# Optimising a nanobody against the ascorbate-specific PTS system EIIA component from *Vibrio*

The target was the ascorbate-specific PTS system EIIA component from *Vibrio*, possibly a single domain of it.

Target sequence: MNNESQVASLFGKRIKYSDVKLSWDDALEQSIAMLQHDGIVNQHYIEAIRSVTDEIGPYYILTDDLAMPHARPDEGVIAGQGGLSLLICHSPVRFDQEHSAVRAFIGLAAGDSEQHVLTISNLMNWLDSDDAMEKLLSVQNQSELERLVESA

Starting nanobody sequence: QVQLQQSGGGLVQAGGSLRLSCAASGRTSSDDRMGWFRQAPGKEREFVGGINGVGGYITYADSVRGRFTISRDDAKATVYLQMNSLKPEDTAVYYCATAGFFYPLQRPSDYHIWGQGTQVTVSS

Here is the predicted structure of the unmutated complex.
């Protein structure tokens, strides 16, 4: 019963490639909007992310090239919902000069911490496997990105 | 189970330095965030600074920015708090804690496993 990638099921169709240079806020909004369009989060979720970012900086930058925007589940995740989005930017996006440039934005919405541990573990295992990050950053268009995620 | 063992601390003159350590045992994921908090007598625990488990992004409270530095040794599963230019108002019990990946670093309620605490006393 595993004809589909488990990673692909986490993203659904919330996968986007951008060949237009984005501001940080544009990238954040595009990443979270995919979750909102699917009814996974409401309008307060991105507001919560922005509020915490204003207070302590871009806390969701994890490493070079990777950010995982998220907020507390009770600040905008719809009850019983969860999922990921993927935005790959051709041109690196900077919050400012003091933070790493980012090309991969993985929006994250999860209902409670117990469900989320398995989701995060699966995602990180995939990102560490078979040069997944290098492959993600090498795609040149939407079709290549979708194919890569489906084969994961 | 995950346990956090703290070390360091003690008595120091104003202007001096101390280094606190927080060693994790039994950790199952490098993605967990580590935070430092402190609690002066009669006050609530307040955020000092934190580091995420992946990529090492570090955040500091304004009251310690520029004086305190957080670092991590992944081989030893240990996070450090280097405290320089200490002031009497830094006197507190210092705690390290871990949080799940999903929470901002700033609130004590975001953290689920806590170290035992270590006393830092800064004399004038």
């Amino acid at each position: 019963m595993n004809n589909e990638s488990q990673v692909a099921s986490l993203f659904g169709k919330r996968i986007k490639y951008s060949d237009v240079k984005l501001s940080w806020d544009d990238a954040l909004e595009q990443s979270i909007a995919m979750l909102q369009h699917d009814g996974i989060v409401n309008q307060h979720y991105i507001e919560a992310i922005r509020s915490v970012t204003d207070e302590i900086g871009p806390y969701y930058i994890l490493t070079d090239d990777l950010a995982m925007p998220h907020a507390r589940p009770d600040e905008g995740v719809i009850a019983g919902q969860g999922g990921l989005s993927l935005l790959i930017c051709h041109s690196p996006v900077r919050f400012d000069q003091e933070h790493s440039a980012v090309r991969a934005f993985i929006g994250l919405a999860a209902g409670d911490s117990e469900q989320h541990v398995l989701t995060i573990s699966n995602l990180m295992n995939w990102l560490d496997s078979d040069d997944a990050m290098e492959k993600l950053l090498s795609v040149q268009n939407q079709s290549e990105l979708e194919r890569l995620v489906e084969s994961a | 189970q995950v346990q956090l063992q703290q070390s360091g601390g003690g008595l120091v003159q104003a202007g001096g330095s101390l280094r606190l350590s927080c060693a994790a045992s039994g950790r199952t994921s490098s993605d967990d965030r580590m935070g430092w908090f402190r609690q002066a007598p009669g006050k609530e625990r307040e955020f000092v600074g934190g580091i995420n488990g992946v990529g090492g992004y570090i955040t500091y409270a304004d009251s310690v920015r520029g004086r305190f530095t957080i670092s991590r040794d992944d081989a030893k599963a240990t996070v450090y708090l280097q405290m320089n230019s200490l002031k009497p108002e830094d006197t507190a019990v210092y705690y390290c804690a871990t949080a799940g990946f999903f929470y901002p670093l700033q609130r004590p309620s975001d953290y689920h496993i806590w170290g035992q605490g270590t006393q830092v006393t800064v004399s004038s």

Every structure, ranking and effect on binding described here is a reasoned estimate from a structure prediction model; nothing was measured. Residues are numbered sequentially along each chain.

## R33W/V54Y/F101Q/Q106R

The first candidate combined R33W in CDR1, V54Y in CDR2 and F101Q and Q106R in CDR3. It ranked lower than the starting design, which was kept. In that design, R33 hydrogen-bonded to the target's H70, V54 touched L62 and M124, F101 sat among L62, M68, L108 and I120, and Q106 hydrogen-bonded to E55. The model found no reliable placement for the four replacements. Putting polar glutamine in F101's greasy surroundings probably contributed, but the mutations were not separated.

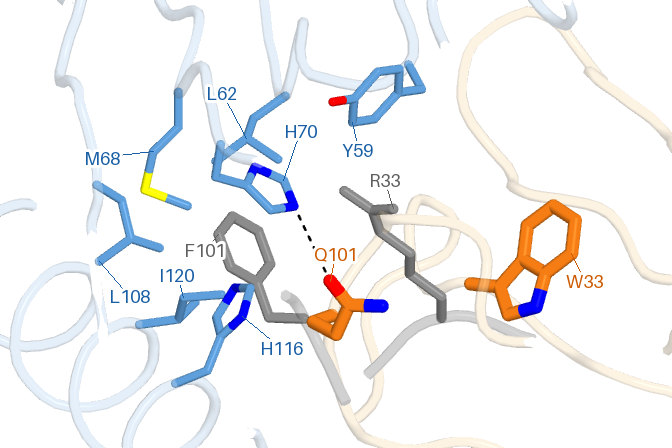
Close-up of F101Q and R33W, with the old side chains in gray, the new ones in orange and target residues Y59, L62, M68, H70, L108, H116 and I120 in blue. The close-ups each come from a single predicted structure, whose polar contacts are dashed; the text follows the consensus of the predictions, so the two can differ.

## D110S

D110S was a single CDR3 mutation, and it was expected to reduce affinity. The starting design stayed in place. D110 had formed a salt bridge with the target's R72. Serine carries no charge and cannot replace that interaction, which is a plausible reason for the drop. The model also lost a dependable binding pose, so no new contacts could be read.

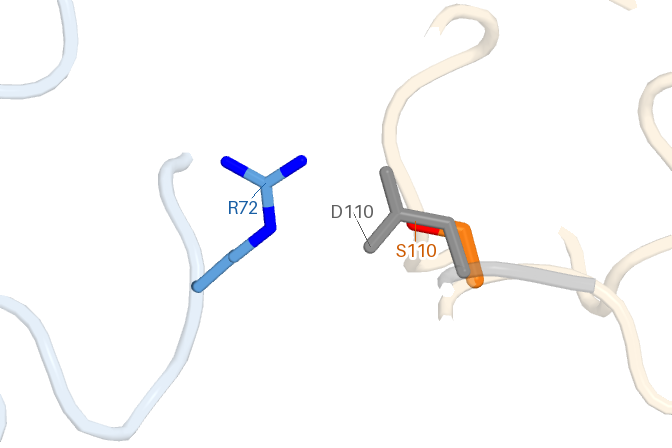
Close-up of D110S laid onto the earlier design's pose, with target residue R72.

## F101W/Y103R/R107L/Y111D

Four CDR3 mutations were made together: F101W, Y103R, R107L and Y111D. This candidate came out ahead in the prediction and became the best design so far. W101 kept contact with the target's L62, M68 and I120, but lost L108 and the backbone hydrogen bond to H70. R103 now lay against R72 despite their matching charges, where Y103 had made only marginal contact. At position 107, an arginine close to R72 gave way to a leucine touching V52, E55 and I56. Residue 111 had no steady contact before or after. Removing the like-charged R107 may have helped, although the gain belongs to the set as a whole.

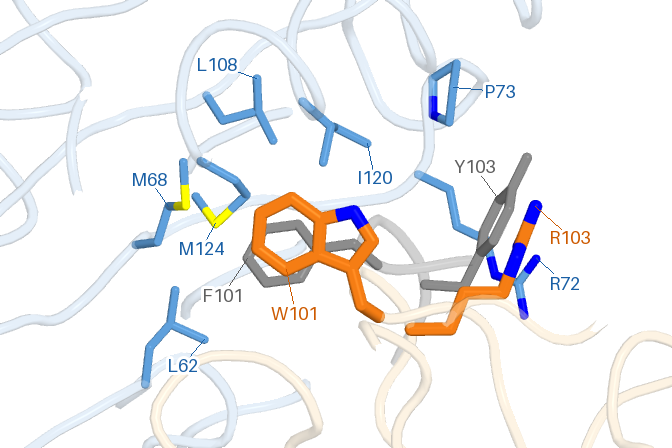
Close-up of F101W and Y103R, with target residues L62, M68, R72, P73, L108, I120 and M124.

## S29D

S29D changed a CDR1 residue that had no steady contact with the target. The candidate ranked higher and was carried forward. D29 made no steady contact either, and the only listed change elsewhere was that the binder's L107 lost its contact with the target's V52. The contacts therefore do not explain the predicted gain.

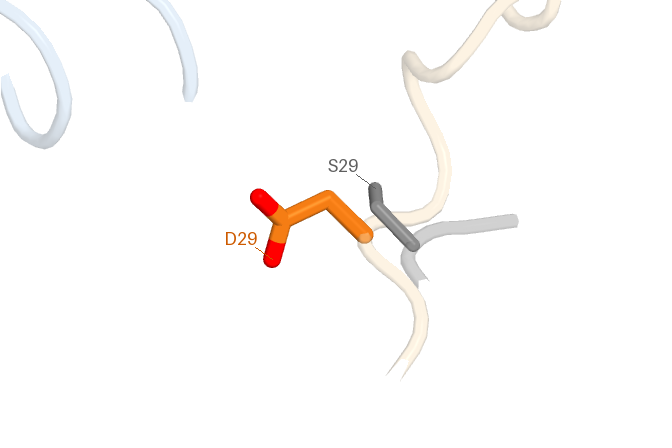
Close-up of S29D, with no target residue close enough to be drawn.

## G56F

G56F placed a large aromatic side chain in CDR2. It ranked far lower than the best design so far, which was retained. G56 had only grazed the target's L62, and with phenylalanine there the model no longer gave a trustworthy pose. The likeliest reason is bulk: the new ring was probably too large for a spot that glycine had occupied.

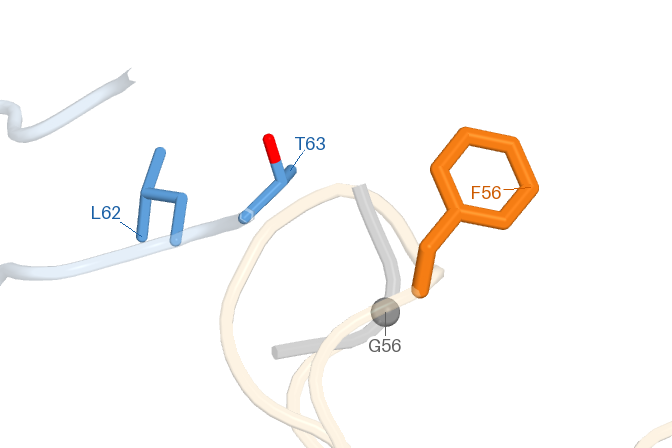
Close-up of G56F, with target residues L62 and T63.

## P108I

P108I exchanged one nonpolar CDR3 residue for another, and the prediction was essentially unchanged. The mutation was not carried forward. Neither P108 nor I108 held a steady contact with the target. Nearby, L107 regained V52, while W101 lost L62 and its backbone hydrogen bond to H70. These shifts may have offset one another.

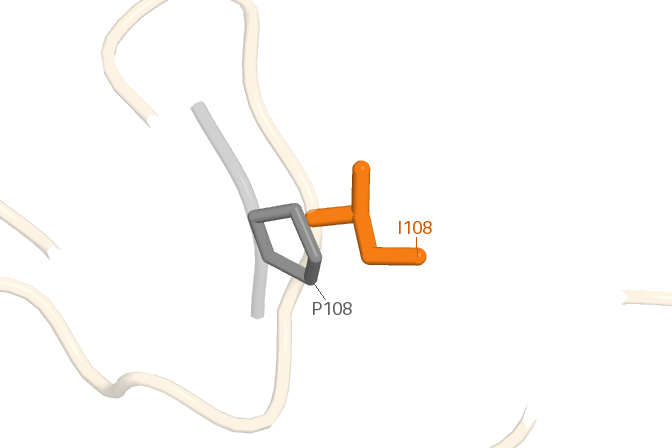
Close-up of P108I, with no target residue close enough to be drawn.

## R103K

R103K kept the positive charge but changed the group that carried it. Affinity was expected to fall greatly, and R103 was retained. The arginine had lain against the target's R72; with lysine, the interface could not be placed with confidence. Since the charge was unchanged, arginine's broad, flat end group may have mattered more than charge itself.

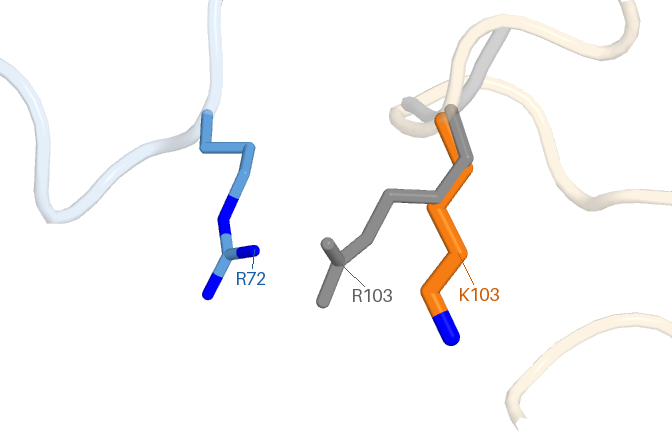
Close-up of R103K, with target residue R72.

## R103Y

R103Y restored the tyrosine of the starting design while leaving the other accepted mutations in place. It came out behind, so R103 stayed. Y103 touched the target's R72 and P73 and hydrogen-bonded to its D112, yet R33 lost its hydrogen bond to H70 and Y57 lost its contacts with L62. Those losses may have outweighed the local gains. On this background, the comparison isolates a predicted advantage of arginine over tyrosine.

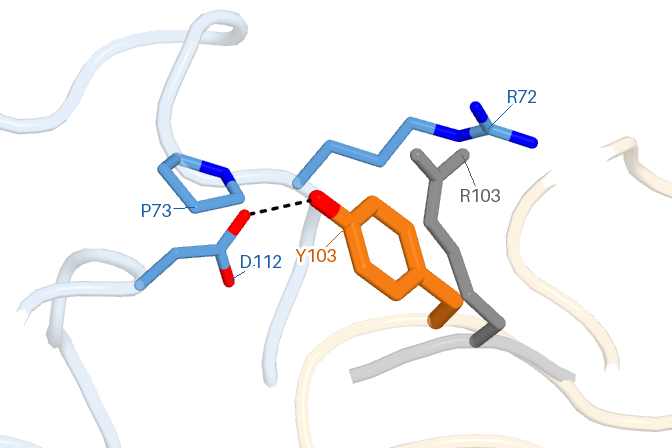
Close-up of R103Y, with target residues R72, P73 and D112.

## Y57S/F102G/L107V

This candidate shortened three side chains, through Y57S in CDR2 and F102G and L107V in CDR3. It ranked far lower and was set aside. Y57 had touched the target's I61, L62, T63, H99 and S100, with hydrogen bonds to the backbone of L62 and S100. F102 had met P73, and L107 had met E55 and I56. None of the replacements had a dependable pose. The combined loss of nonpolar surface is a reasonable explanation, but it cannot be divided among the three.

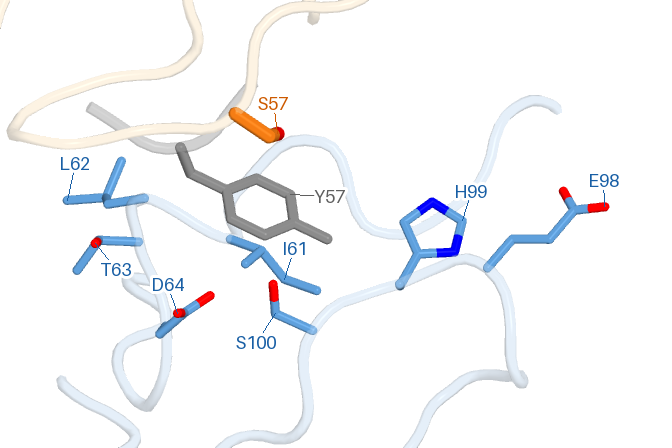
Close-up of Y57S, with target residues I61, L62, T63, D64, E98, H99 and S100.

## G56N/Y57S/F102Y/L107V

Here Y57S and L107V appeared again, joined by G56N and F102Y. The candidate was expected to reduce affinity greatly, and the best design so far was unchanged. Position 102 now kept an aromatic ring, but that did not rescue the pose. The loss of Y57's broad contact surface may again have contributed, as may the added bulk at position 56; the trial cannot tell them apart.

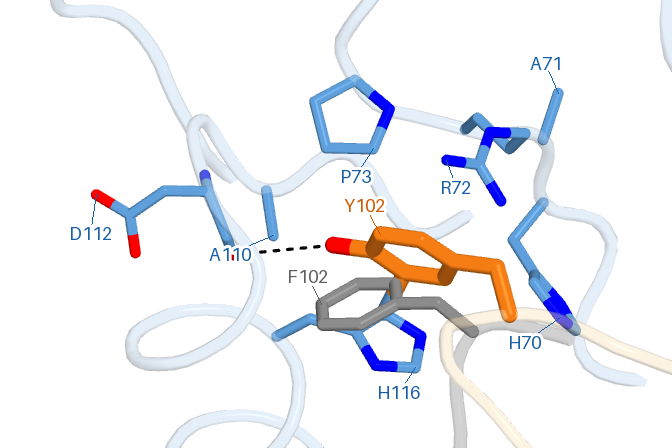
Close-up of F102Y, with target residues H70, A71, R72, P73, A110, D112 and H116.

## L107Y

L107Y tested position 107 alone, and it came out far behind in the prediction. L107 was kept. The leucine had rested against the target's E55 and I56, whereas the model could not settle the tyrosine. A bulkier, more polar side chain was probably a poor substitute for a compact aliphatic one.

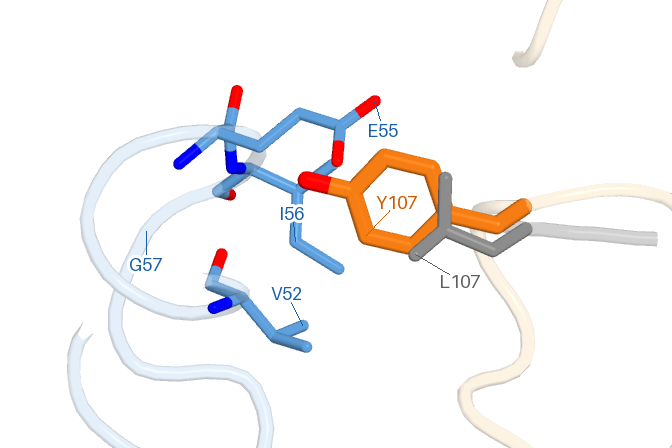
Close-up of L107Y laid onto the earlier design's pose, with target residues V52, E55, I56 and G57.

## Y57D/P104R/L107M

Y57D, P104R and L107M were introduced together. The result ranked far lower, and none was retained. Besides the contacts of Y57 and L107, this candidate put at risk those of P104 with the target's I56 and Y59. No reliable pose remained. Two of the changes placed charged groups where largely nonpolar contacts had been, a likely source of trouble, though the share of each mutation is unknown.

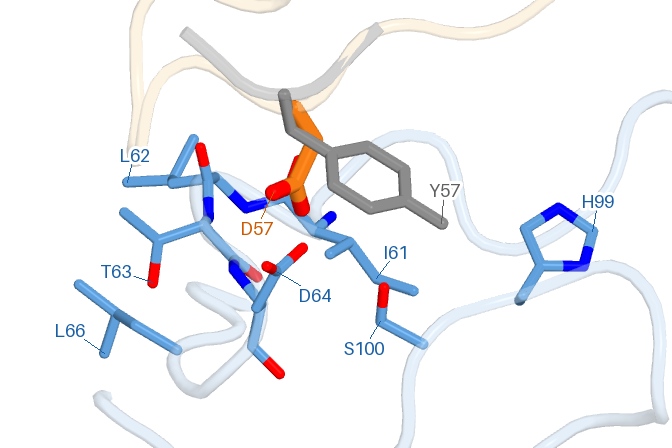
Close-up of Y57D laid onto the earlier design's pose, with target residues I61, L62, T63, D64, L66, H99 and S100.

## G56Q

G56Q put a longer polar side chain at the CDR2 glycine. Affinity was expected to drop sharply, and G56 was kept. As before, the glycine had only skimmed the target's L62, and the replacement left the pose unresolved. Because this mutation was made alone, it points to the added side chain, probably through its size.

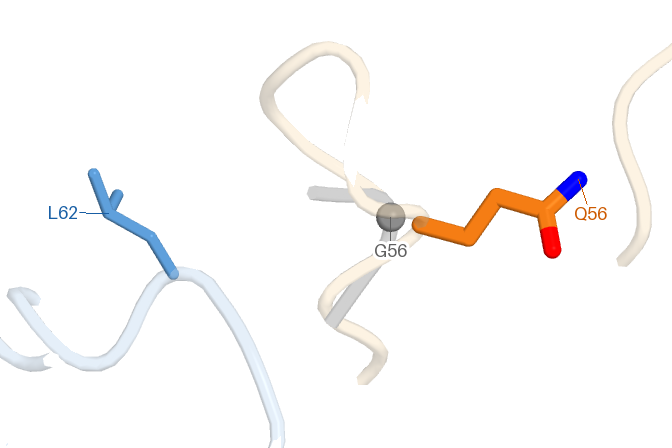
Close-up of G56Q laid onto the earlier design's pose, with target residue L62.

## V54L/A99V/W101F

This candidate joined V54L in CDR2 to A99V and W101F in CDR3. It came out far ahead and became the best design so far. V54 had touched only the target's M124, while L54 reached L62, I120 and M124. F101 kept the backbone hydrogen bond to H70 and met H70, L108, H116 and I120, giving up W101's contacts with L62 and M68. N52 also gained a hydrogen bond to the backbone of Y59. Residue 99 had no steady contact in either form. Leucine's larger nonpolar surface may have helped, but the three mutations were not tested separately.

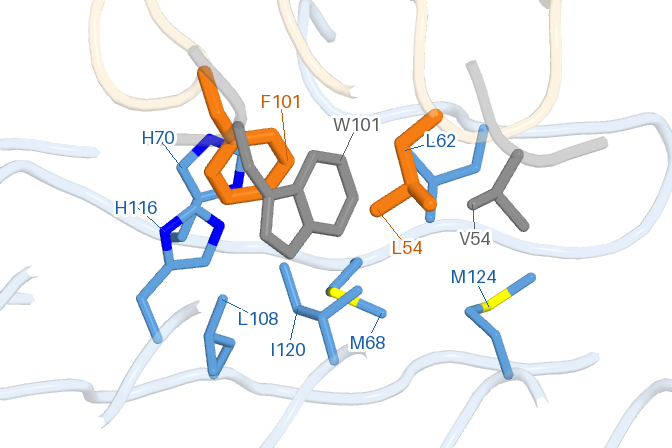
Close-up of W101F and V54L, with target residues L62, M68, H70, L108, H116, I120 and M124.

## G55E/Y57W/F101I/P104V

G55E, Y57W, F101I and P104V were combined on the new background. The candidate ranked far lower, and the best design so far stood. G55 had lain near the target's L62 and T63, and P104 had touched V52, I56 and Y59. The model gave no confident placement for any replacement. A bulky, charged glutamate beside L62 was probably unfavourable, but the other three changes may have contributed equally.

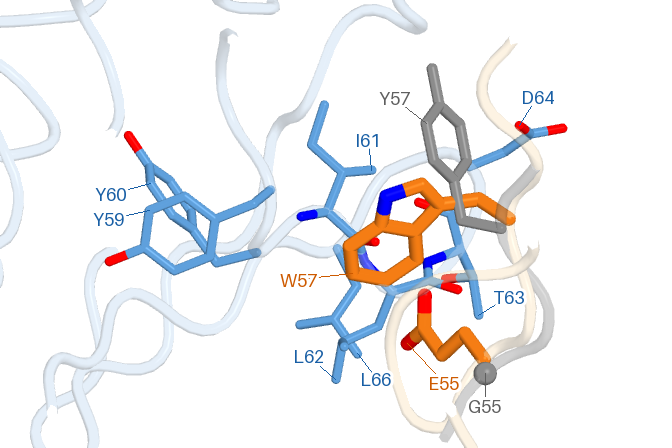
Close-up of Y57W and G55E laid onto the earlier design's pose, with target residues Y59, Y60, I61, L62, T63, D64 and L66.

## R103K on the V54L/A99V/W101F background

R103K was repeated on the updated design. It again ranked lower, though by less than before, and R103 was retained. This time the pose held, and K103 still touched the target's R72. The result fits the earlier inference that arginine's flat end group suits this spot better than lysine's amine.

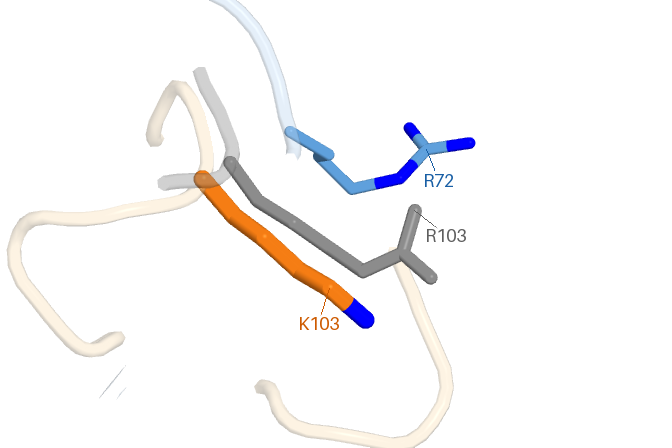
Close-up of R103K, with target residue R72.

## R33F/F102W/R103Q

R33F, F102W and R103Q were made together. This candidate was expected to reduce affinity greatly and was not adopted. R33 had hydrogen-bonded to the target's H70 and to the backbone of Y59; F33 came only marginally near Y59. W102 kept F102's contacts with R72, P73 and H116. Q103 hydrogen-bonded to R72, and the binder's D111 gained a salt bridge with it. N52 lost its bond to the backbone of I61, and L107 lost E55. The polar contacts that vanished with R33 may explain part of the decline.

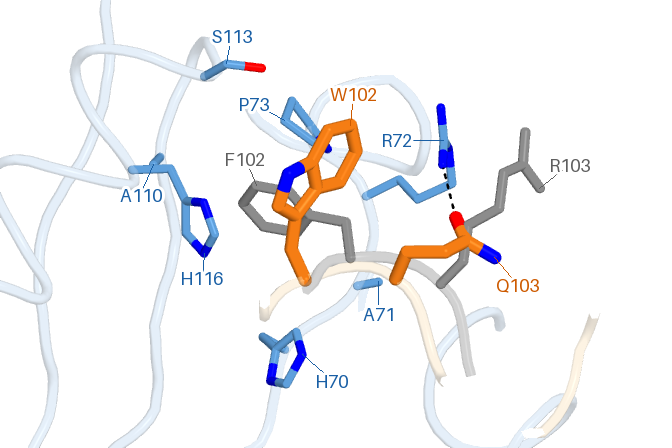
Close-up of F102W and R103Q, with target residues H70, A71, R72, P73, A110, S113 and H116.

## D31Q/F101G/R103K

D31Q, F101G and R103K formed one candidate, which came out far behind and was not carried forward. Q31 gained contact with the target's I120, but G101 kept none of F101's contacts with H70, L108, H116 and I120. K103 remained near R72 without resting against it. N52 lost the backbone of Y59, and P104 lost V52. Removing the aromatic ring at 101 probably left a gap that Q31 did not fill.

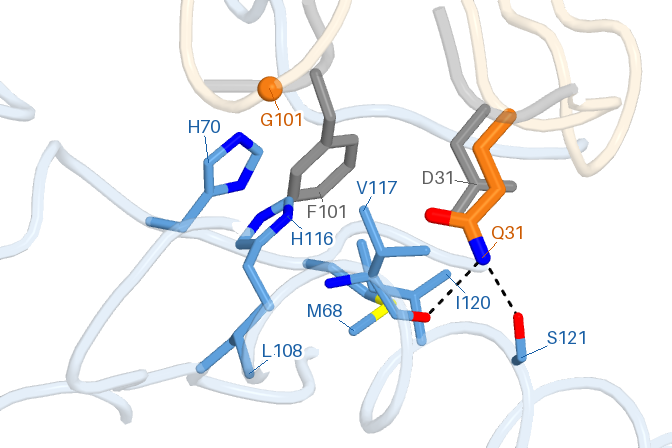
Close-up of F101G and D31Q, with target residues M68, H70, L108, H116, V117, I120 and S121.

## The final design

The overall best was the V54L/A99V/W101F candidate, which ranked far higher than the starting design. It differed from the start by S29D, V54L, A99V, Y103R, R107L and Y111D; position 101 had returned to its original phenylalanine.

Final nanobody sequence: QVQLQQSGGGLVQAGGSLRLSCAASGRTDSDDRMGWFRQAPGKEREFVGGINGLGGYITYADSVRGRFTISRDDAKATVYLQMNSLKPEDTAVYYCATVGFFRPLQLPSDDHIWGQGTQVTVSS

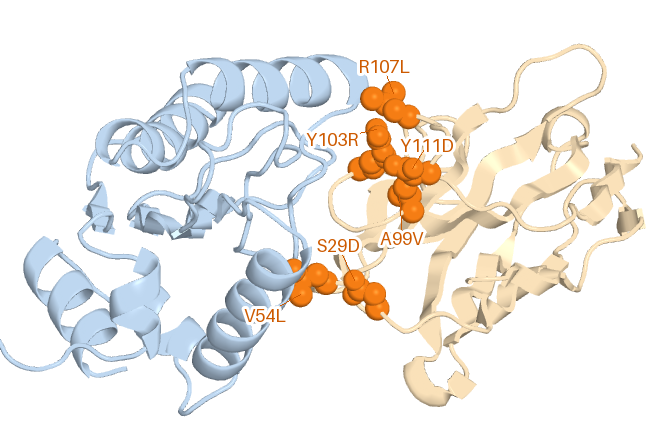
The whole final complex, with the target in pale blue, the binder in pale orange and the side chains that differ from the start as orange spheres.

## What this target wants from a binder

The predictions favor an aromatic residue at 101, set against the target's H70, L108, H116 and I120. Glutamine, isoleucine and glycine all appeared in losing candidates, though always with other mutations. Leucine at 54 suits the neighbouring patch of L62, I120 and M124, with the same reservation that its benefit was never isolated.

Y57 carries broad contacts from I61 to S100. Serine, aspartate and tryptophan there all accompanied large predicted losses, so keeping tyrosine is the cautious choice. G56 is better supported: phenylalanine and glutamine each failed alone, which argues against adding a side chain. At 107, a compact aliphatic leucine is favored beside E55 and I56. Tyrosine failed alone, while valine and methionine failed only in combinations.

Arginine at 103 is favored beside the target's R72, ahead of both tyrosine and lysine in single changes, so a positive charge alone is not enough. An acidic partner for R72 also mattered in the starting design, where D110S ranked lower, although the final interface no longer shows that salt bridge. R33, with its hydrogen bonds to H70 and Y59, and P104, against V52, I56 and Y59, are best left alone, since their replacements appeared only in losing combinations.

Overall, the predictions favor nonpolar and aromatic side chains over the L62, L108 and I120 surface, arginine at selected polar edges, and no added bulk at G56. The gain from S29D remains unexplained by contacts.